The target was a winged helix-turn-helix protein, possibly just one domain of it.

Target sequence: MSTLNNENLLKPKSQQERVIAVCSDGKYRTLDDIQREIKKRFNQFDTTPAISAKLRETGRLFKYGYVKDKYHKINEKTKKACYYYTLKRVSNERS

Starting nanobody (VHH), numbered sequentially rather than by an antibody scheme: DVQLQASGGGSVQAGGSLRLSCVASQNISKFLQLGWYRQVPGSQRERVALIRGGSTSYAGSVEGRFTISRDNAKNSIYLQMNNLKPEDSAVYYCRALSYNIYWGQGTQVTVSS

The predicted pose of the binder on its target:
Amino acid sequence: MSTLNNENLLKPKSQQERVIAVCSDGKYRTLDDIQREIKKRFNQFDTTPAISAKLRETGRLFKYGYVKDKYHKINEKTKKACYYYTLKRVSNERS
Amino acid sequence: DVQLQASGGGSVQAGGSLRLSCVASQNISKFLQLGWYRQVPGSQRERVALIRGGSTSYAGSVEGRFTISRDNAKNSIYLQMNNLKPEDSAVYYCRALSYNIYWGQGTQVTVSS
Repeated sequence: MSTLNNENLLKPKSQQERVIAVCSDGKYRTLDDIQREIKKRFNQFDTTPAISAKLRETGRLFKYGYVKDKYHKINEKTKKACYYYTLKRVSNERS
Repeated sequence: DVQLQASGGGSVQAGGSLRLSCVASQNISKFLQLGWYRQVPGSQRERVALIRGGSTSYAGSVEGRFTISRDNAKNSIYLQMNNLKPEDSAVYYCRALSYNIYWGQGTQVTVSS
């Protein structure tokens, strides 16, 4: 199983690689936070639906060596769930 | 999406035993790894026991006292905990690993001295 190397994560060449680069640092983020971080780091605008779609491509993420983890919190005022995402390395999670 | 339901926690005196159960909403034979983790407030979740394929592994602090098992027909995994110690007190979470990580809701284990 292969993972992206440090150079690919610093200079991602695709939307999938940008999502991996932002989401693989051990922090949990909302889709909006991921979008802002992509803009900040790579000067690219990825819509939140596109980011969500890349996070749902879990078979492809797994081939890159990542598994998705998420959790949610319920906003007390709106009663709506807010989801937080991260990508973890498969090798770390299997050991 | 996979749902995991953990149960079997409770209070017990030191030296006692408990058996935790975790039922999955899908066939557990498809997961790459199944396991139990635990967490005390203020700490990260820590690995307790794993099943991967035909192999099991344990954290050193529980080896010889805890046994993880699975029953594919019941879509369940179990943790038999013997000779419990106060330091085993924690919320225990079952976890399933596939292309995603899935967690159970947790079950509290409290061991009094």

All structures and effects described here came from computational prediction, and real binding may differ.

## Trial 1

With R95→F and Y99→W in CDR3, the nanobody was expected to be a much weaker binder than the starting design. R95 had formed a salt bridge and a backbone hydrogen bond with target E93, while Y99 had rested against target T58, G59 and F62. The variant could not be placed reliably. Phenylalanine cannot form a salt bridge, but neither edit could be blamed separately.

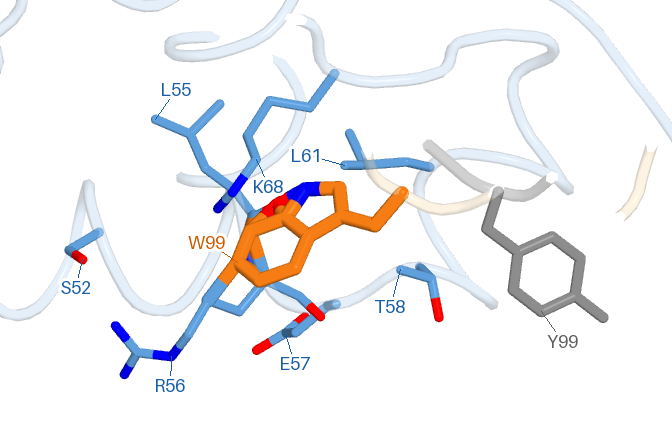
Y99→W, with the old side chain gray, the new one orange, and target residues including R56, E57, T58 and K68 blue. These views use one predicted model apiece and draw its polar contacts as dashes; some don't hold up in repeat predictions, and the text doesn't count them.

## Trial 2

R52→D in CDR2 was expected to give a stronger binder. The arginine had touched target R94 and hydrogen-bonded to its backbone, but put two positive charges together. Aspartate formed a salt bridge with R94 instead. Turning repulsion into attraction probably outweighed the loss of binder Q33's contacts with target R94 and binder L97's with target V67. The edit was kept.

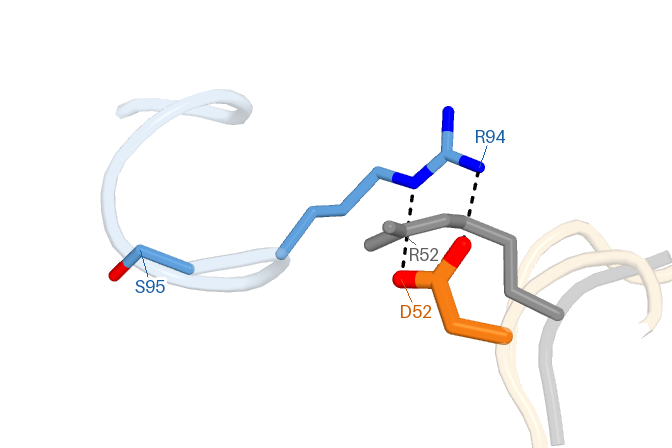
R52→D beside target R94 and S95.

## Trial 3

Combining D52→T with I101→V in CDR3 was expected to make a far weaker binder than the best design so far. D52 had paired with target R94. I101 had lain against target V67, D69, K88 and E93, with a main-chain hydrogen bond to K68. No dependable complex emerged, and either the lost charge or the shorter side chain could have been responsible.

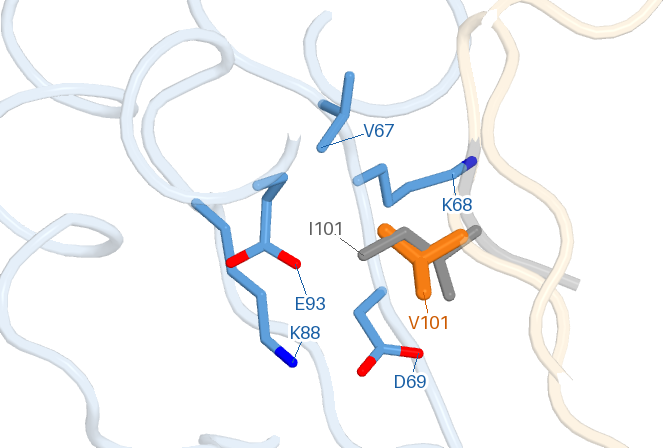
I101→V with target V67, K68, D69, K88 and E93.

## Trial 4

A stronger binder was expected from N100→Q in CDR3. Asparagine had only grazed target T58 and K68, whereas glutamine settled against K68. Its extra methylene probably supplied the reach while keeping a polar tip. Q100 joined D52 in the best design so far.

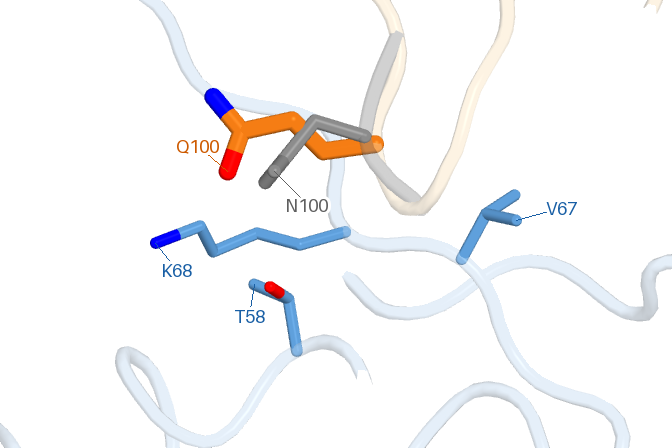
N100→Q near target T58, V67 and K68.

## Trial 5

The pair D52→R and Q100→S was expected to yield a weaker binder. Arginine replaced the salt bridge to target R94 with a backbone hydrogen bond and neighbouring like charges, and the short serine only brushed target T58, V67 and K68. Binder Q33 and L97 gained contacts with target R94, and binder R95 a hydrogen bond to target E93's backbone, but these apparently did not compensate.

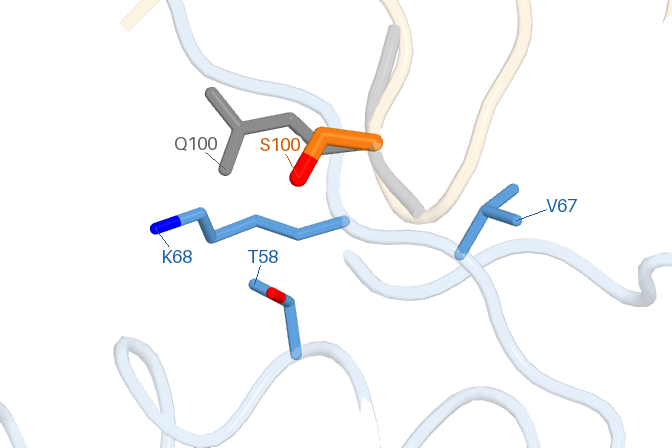
Q100→S near target T58, V67 and K68.

## Trial 6

On its own, I101→V was expected to produce a much weaker binder. Isoleucine had fitted against target V67, D69 and E93 while its backbone bonded to K68. With valine, one carbon smaller, the model found no convincing arrangement, suggesting that this site needed filling closely. This edit could therefore have accounted for trial 3 without D52→T.

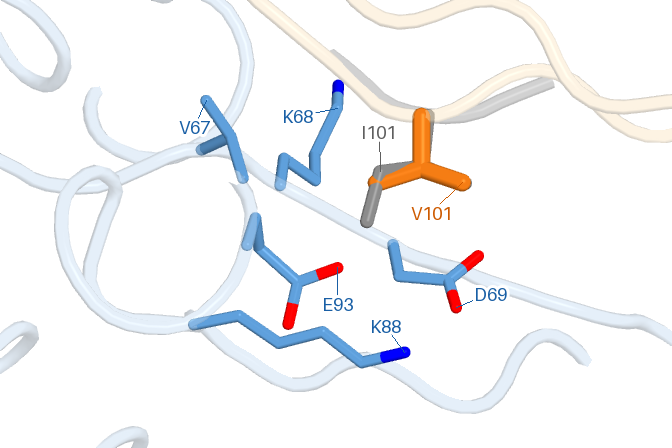
I101→V among target V67, K68, D69, K88 and E93.

## Trial 7

After S98→H in CDR3, the design was expected to be about as strong a binder as before. Serine and histidine both made only glancing contact with target F62 and V67, so the ring apparently added little. S98 stayed.

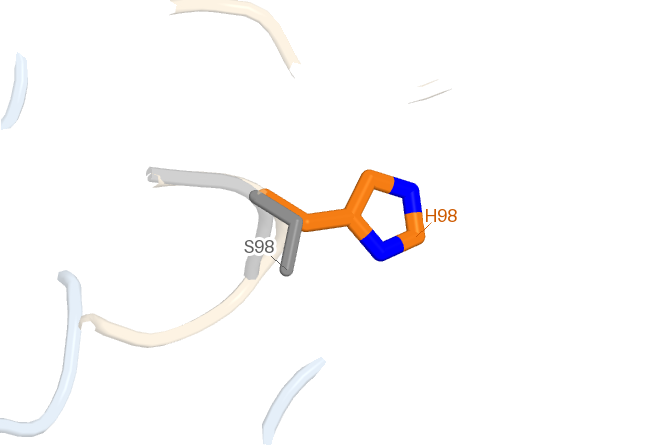
S98→H, with no target residue close enough to be drawn.

## Trial 8

L32→Q in CDR1 was expected to leave a far weaker binder. Leucine had sat against target F62 and R94, while glutamine lost F62 and scarcely met R94. A polar amide was probably a poor substitute for a hydrophobic side chain beside that aromatic ring.

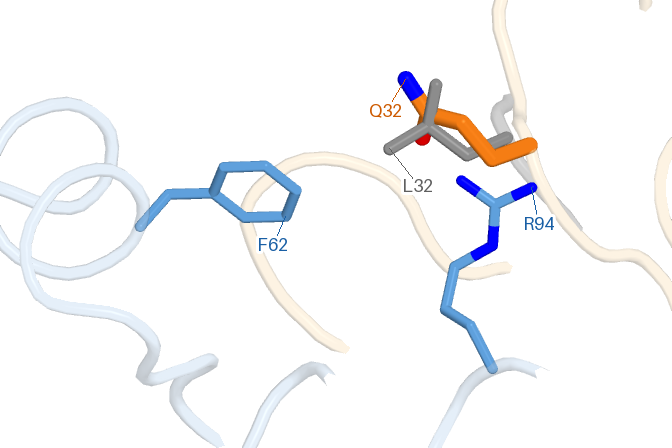
L32→Q with target F62 and R94.

## Trial 9

The Y99→Q variant was expected to be a binder of similar strength. Tyrosine had covered T58, G59 and F62 on a target helix, and glutamine kept T58 and F62. Neither the ring nor the G59 contact seemed essential, though Y99 was retained.

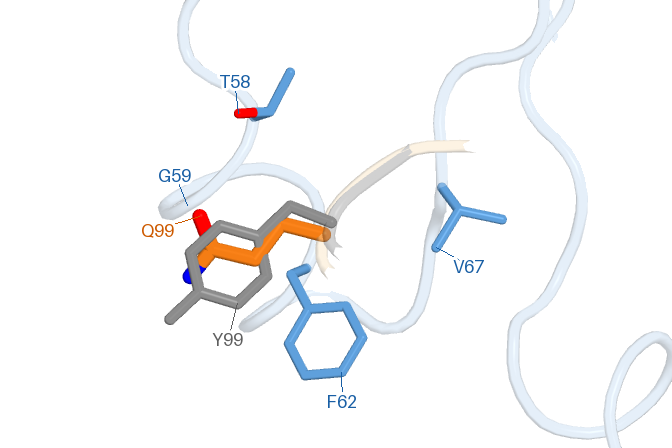
Y99→Q beside target T58, G59, F62 and V67.

## Trial 10

Together, R95→K and S98→H were expected to make a stronger binder. Lysine preserved the salt bridge to target E93, and histidine, like serine, remained at the fringe of target F62 and V67. Since S98→H alone had made no difference, lysine was the likelier source of the gain, though the contacts did not show why. Both edits were carried forward.

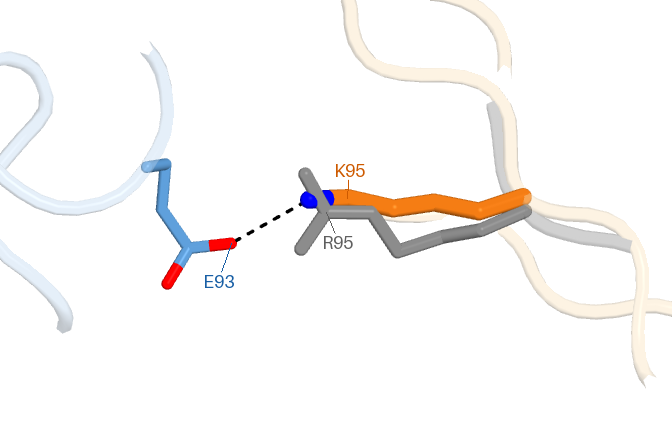
R95→K with target E93.

## Trial 11

A much weaker binder than the best design so far was expected from Y99→P. Tyrosine had leaned on target T58, G59 and F62, but the proline variant could not be positioned with any certainty. Proline restricts the backbone and lacks an amide hydrogen, so it may have distorted CDR3.

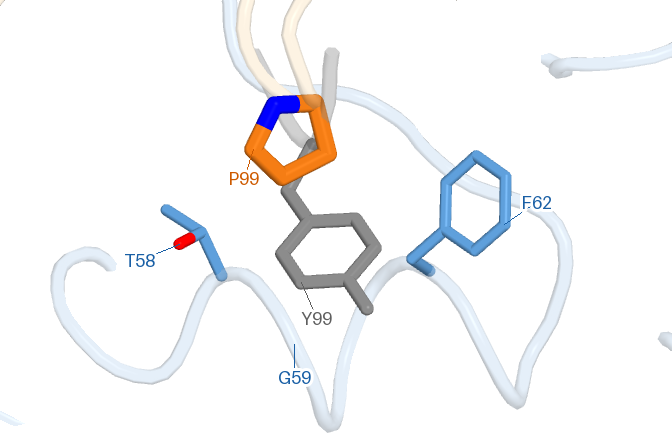
Y99→P laid onto the earlier design's pose, with target T58, G59 and F62.

## Trial 12

With Y99→L, the design was expected to be neither a stronger nor a weaker binder. Like glutamine, leucine kept tyrosine's contacts with target T58 and F62 and gave up G59. Reaching those two residues seemed to matter more than polarity. Y99 again stayed.

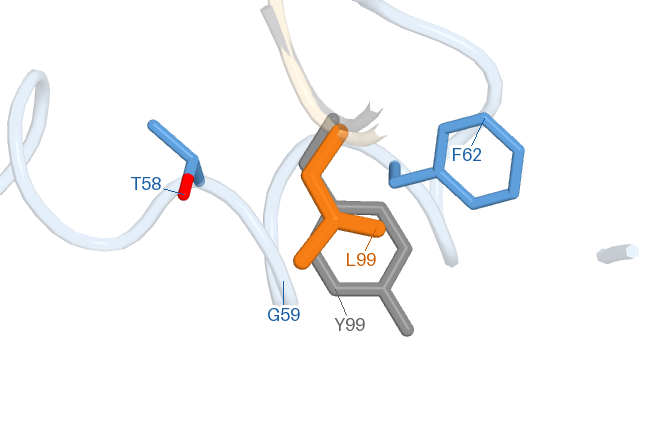
Y99→L beside target T58, G59 and F62.

## Trial 13

I101→Y was expected to result in a far weaker binder. Isoleucine had nestled against target V67, D69 and E93 and bonded to the K68 main chain, whereas the variant had no trustworthy placement. The ring may have been too bulky for a site that had also not tolerated a smaller residue.

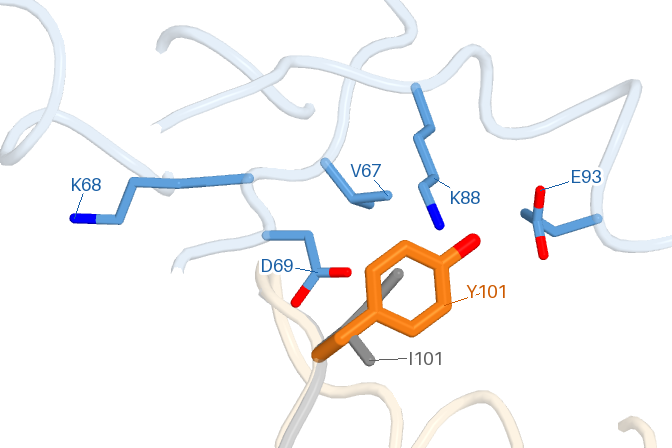
I101→Y with target V67, K68, D69, K88 and E93.

## Trial 14

The design carrying D52→W and Y99→V was expected to be a much weaker binder. D52 had touched and salt-bridged target R94, and Y99 had met target T58, G59 and F62. No credible complex was obtained. Tryptophan removed the charge pair and valine may have lacked reach, but their effects could not be separated.

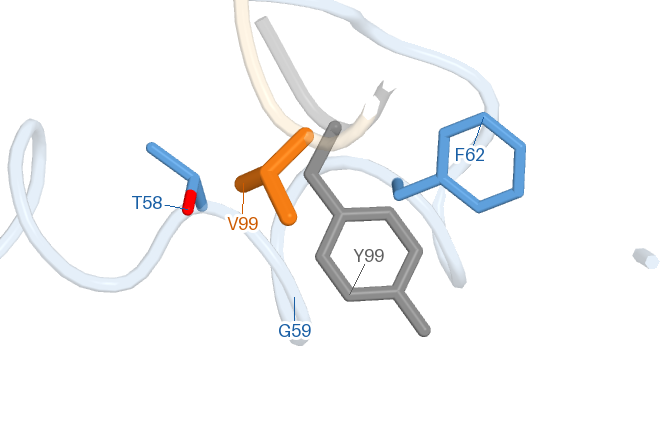
Y99→V laid onto the earlier design's pose, with target T58, G59 and F62.

## Trial 15

Making L97→I in CDR3 was expected to give a weaker binder. Both residues contacted target E93, but binder Y99 lost touch with target G59. That contact had seemed dispensable in trials 9 and 12, so it did not explain the result. Branching nearer the backbone may have shifted the loop.

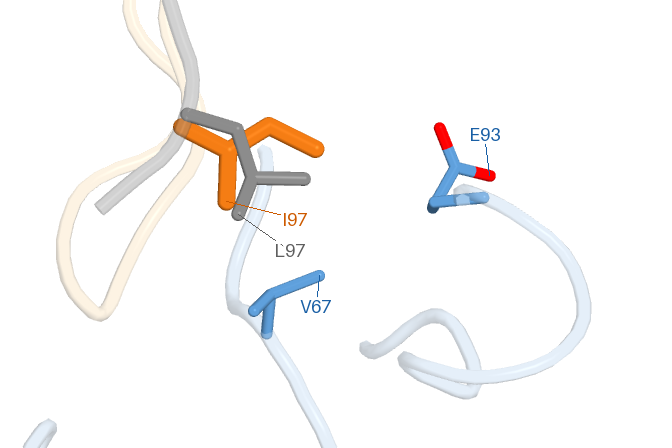
L97→I near target V67 and E93.

## Trial 16

A far weaker binder was expected from D52→R alone. Arginine still lay against target R94 and hydrogen-bonded to its backbone, but the salt bridge was gone. As in trial 2, opposite charges appeared to be worth more than that hydrogen bond.

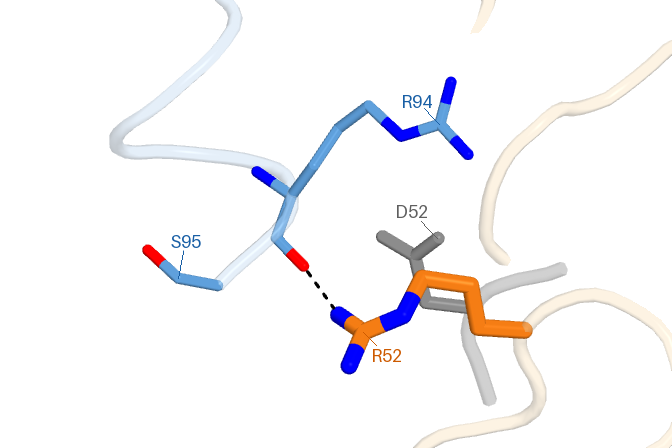
D52→R beside target R94 and S95.

## Trial 17

The D52→Y variant was expected to be a much weaker binder. Tyrosine kept contact with target R94 but offered a hydrogen bond in place of the salt bridge, and binder I101 lost contact with target E93. Even a neutral partner seemed inadequate, suggesting that the negative charge itself mattered.

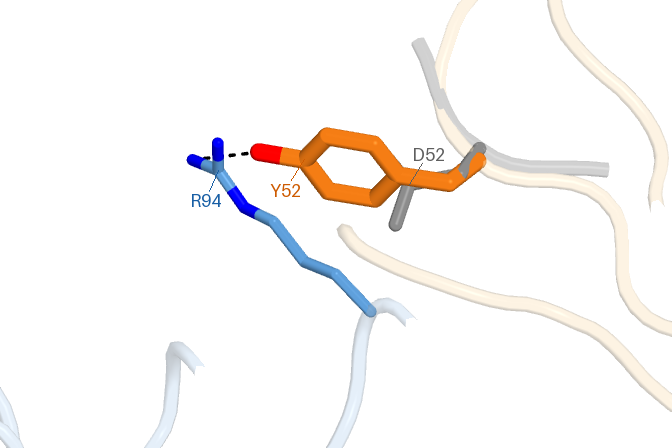
D52→Y with target R94.

## Trial 18

With I101→L, a far weaker binder was expected. Leucine kept target V67, D69 and the main-chain bond to K68, but traded E93 for K88. Binder D52 also lost its close fit against target R94. The two side chains are isomers, so shape probably mattered beyond size or hydrophobicity.

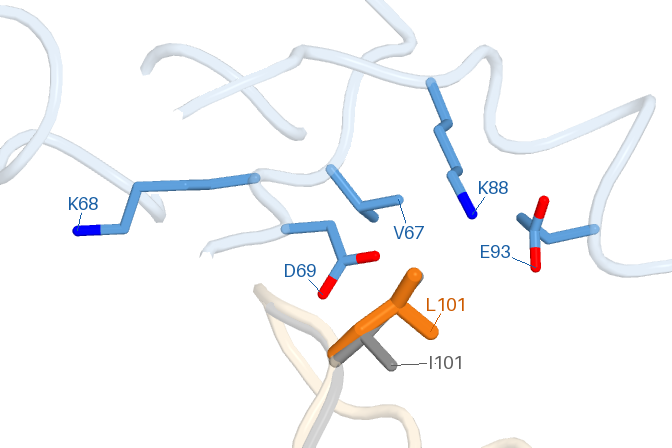
I101→L among target V67, K68, D69, K88 and E93.

## The final design

The best design overall came from trial 10 and carried R52→D, R95→K, S98→H and N100→Q. It was expected to be a much stronger binder than the starting nanobody, with moderate confidence in the modelled interface.

Final sequence: DVQLQASGGGSVQAGGSLRLSCVASQNISKFLQLGWYRQVPGSQRERVALIDGGSTSYAGSVEGRFTISRDNAKNSIYLQMNNLKPEDSAVYYCKALHYQIYWGQGTQVTVSS

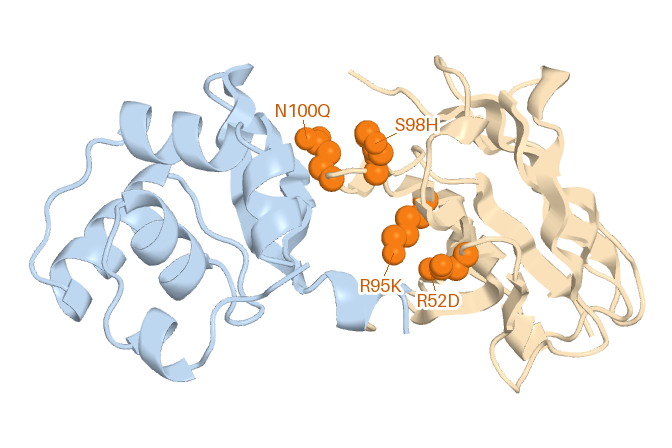
The final complex, with the target pale blue, the binder pale orange and side chains differing from the start as orange spheres.

## What this target wants

The predictions favored complementary charges at two adjacent target residues: binder D52 facing R94, and a positive side chain at binder position 95, probably best as lysine, facing E93. Along the target's V67–D69 strand, they favored isoleucine at binder position 101, with its main-chain bond to K68, and glutamine's reach at 100. They also preferred binder L32 against target F62 and R94, and binder L97 against target E93.

Binder position 99 was more forgiving, with tyrosine, glutamine and leucine all reaching target T58 and F62, and position 98 accepted serine or histidine. Binder Q33 and framework R47 and W103 added hydrogen bonds to target E93, S95 and D69 respectively, but were never varied.

In the binder, the predictions argued against arginine or tyrosine at 52, glutamine at 32, isoleucine at 97 and proline at 99. They disfavored every replacement tried for I101, even the closely related valine and leucine.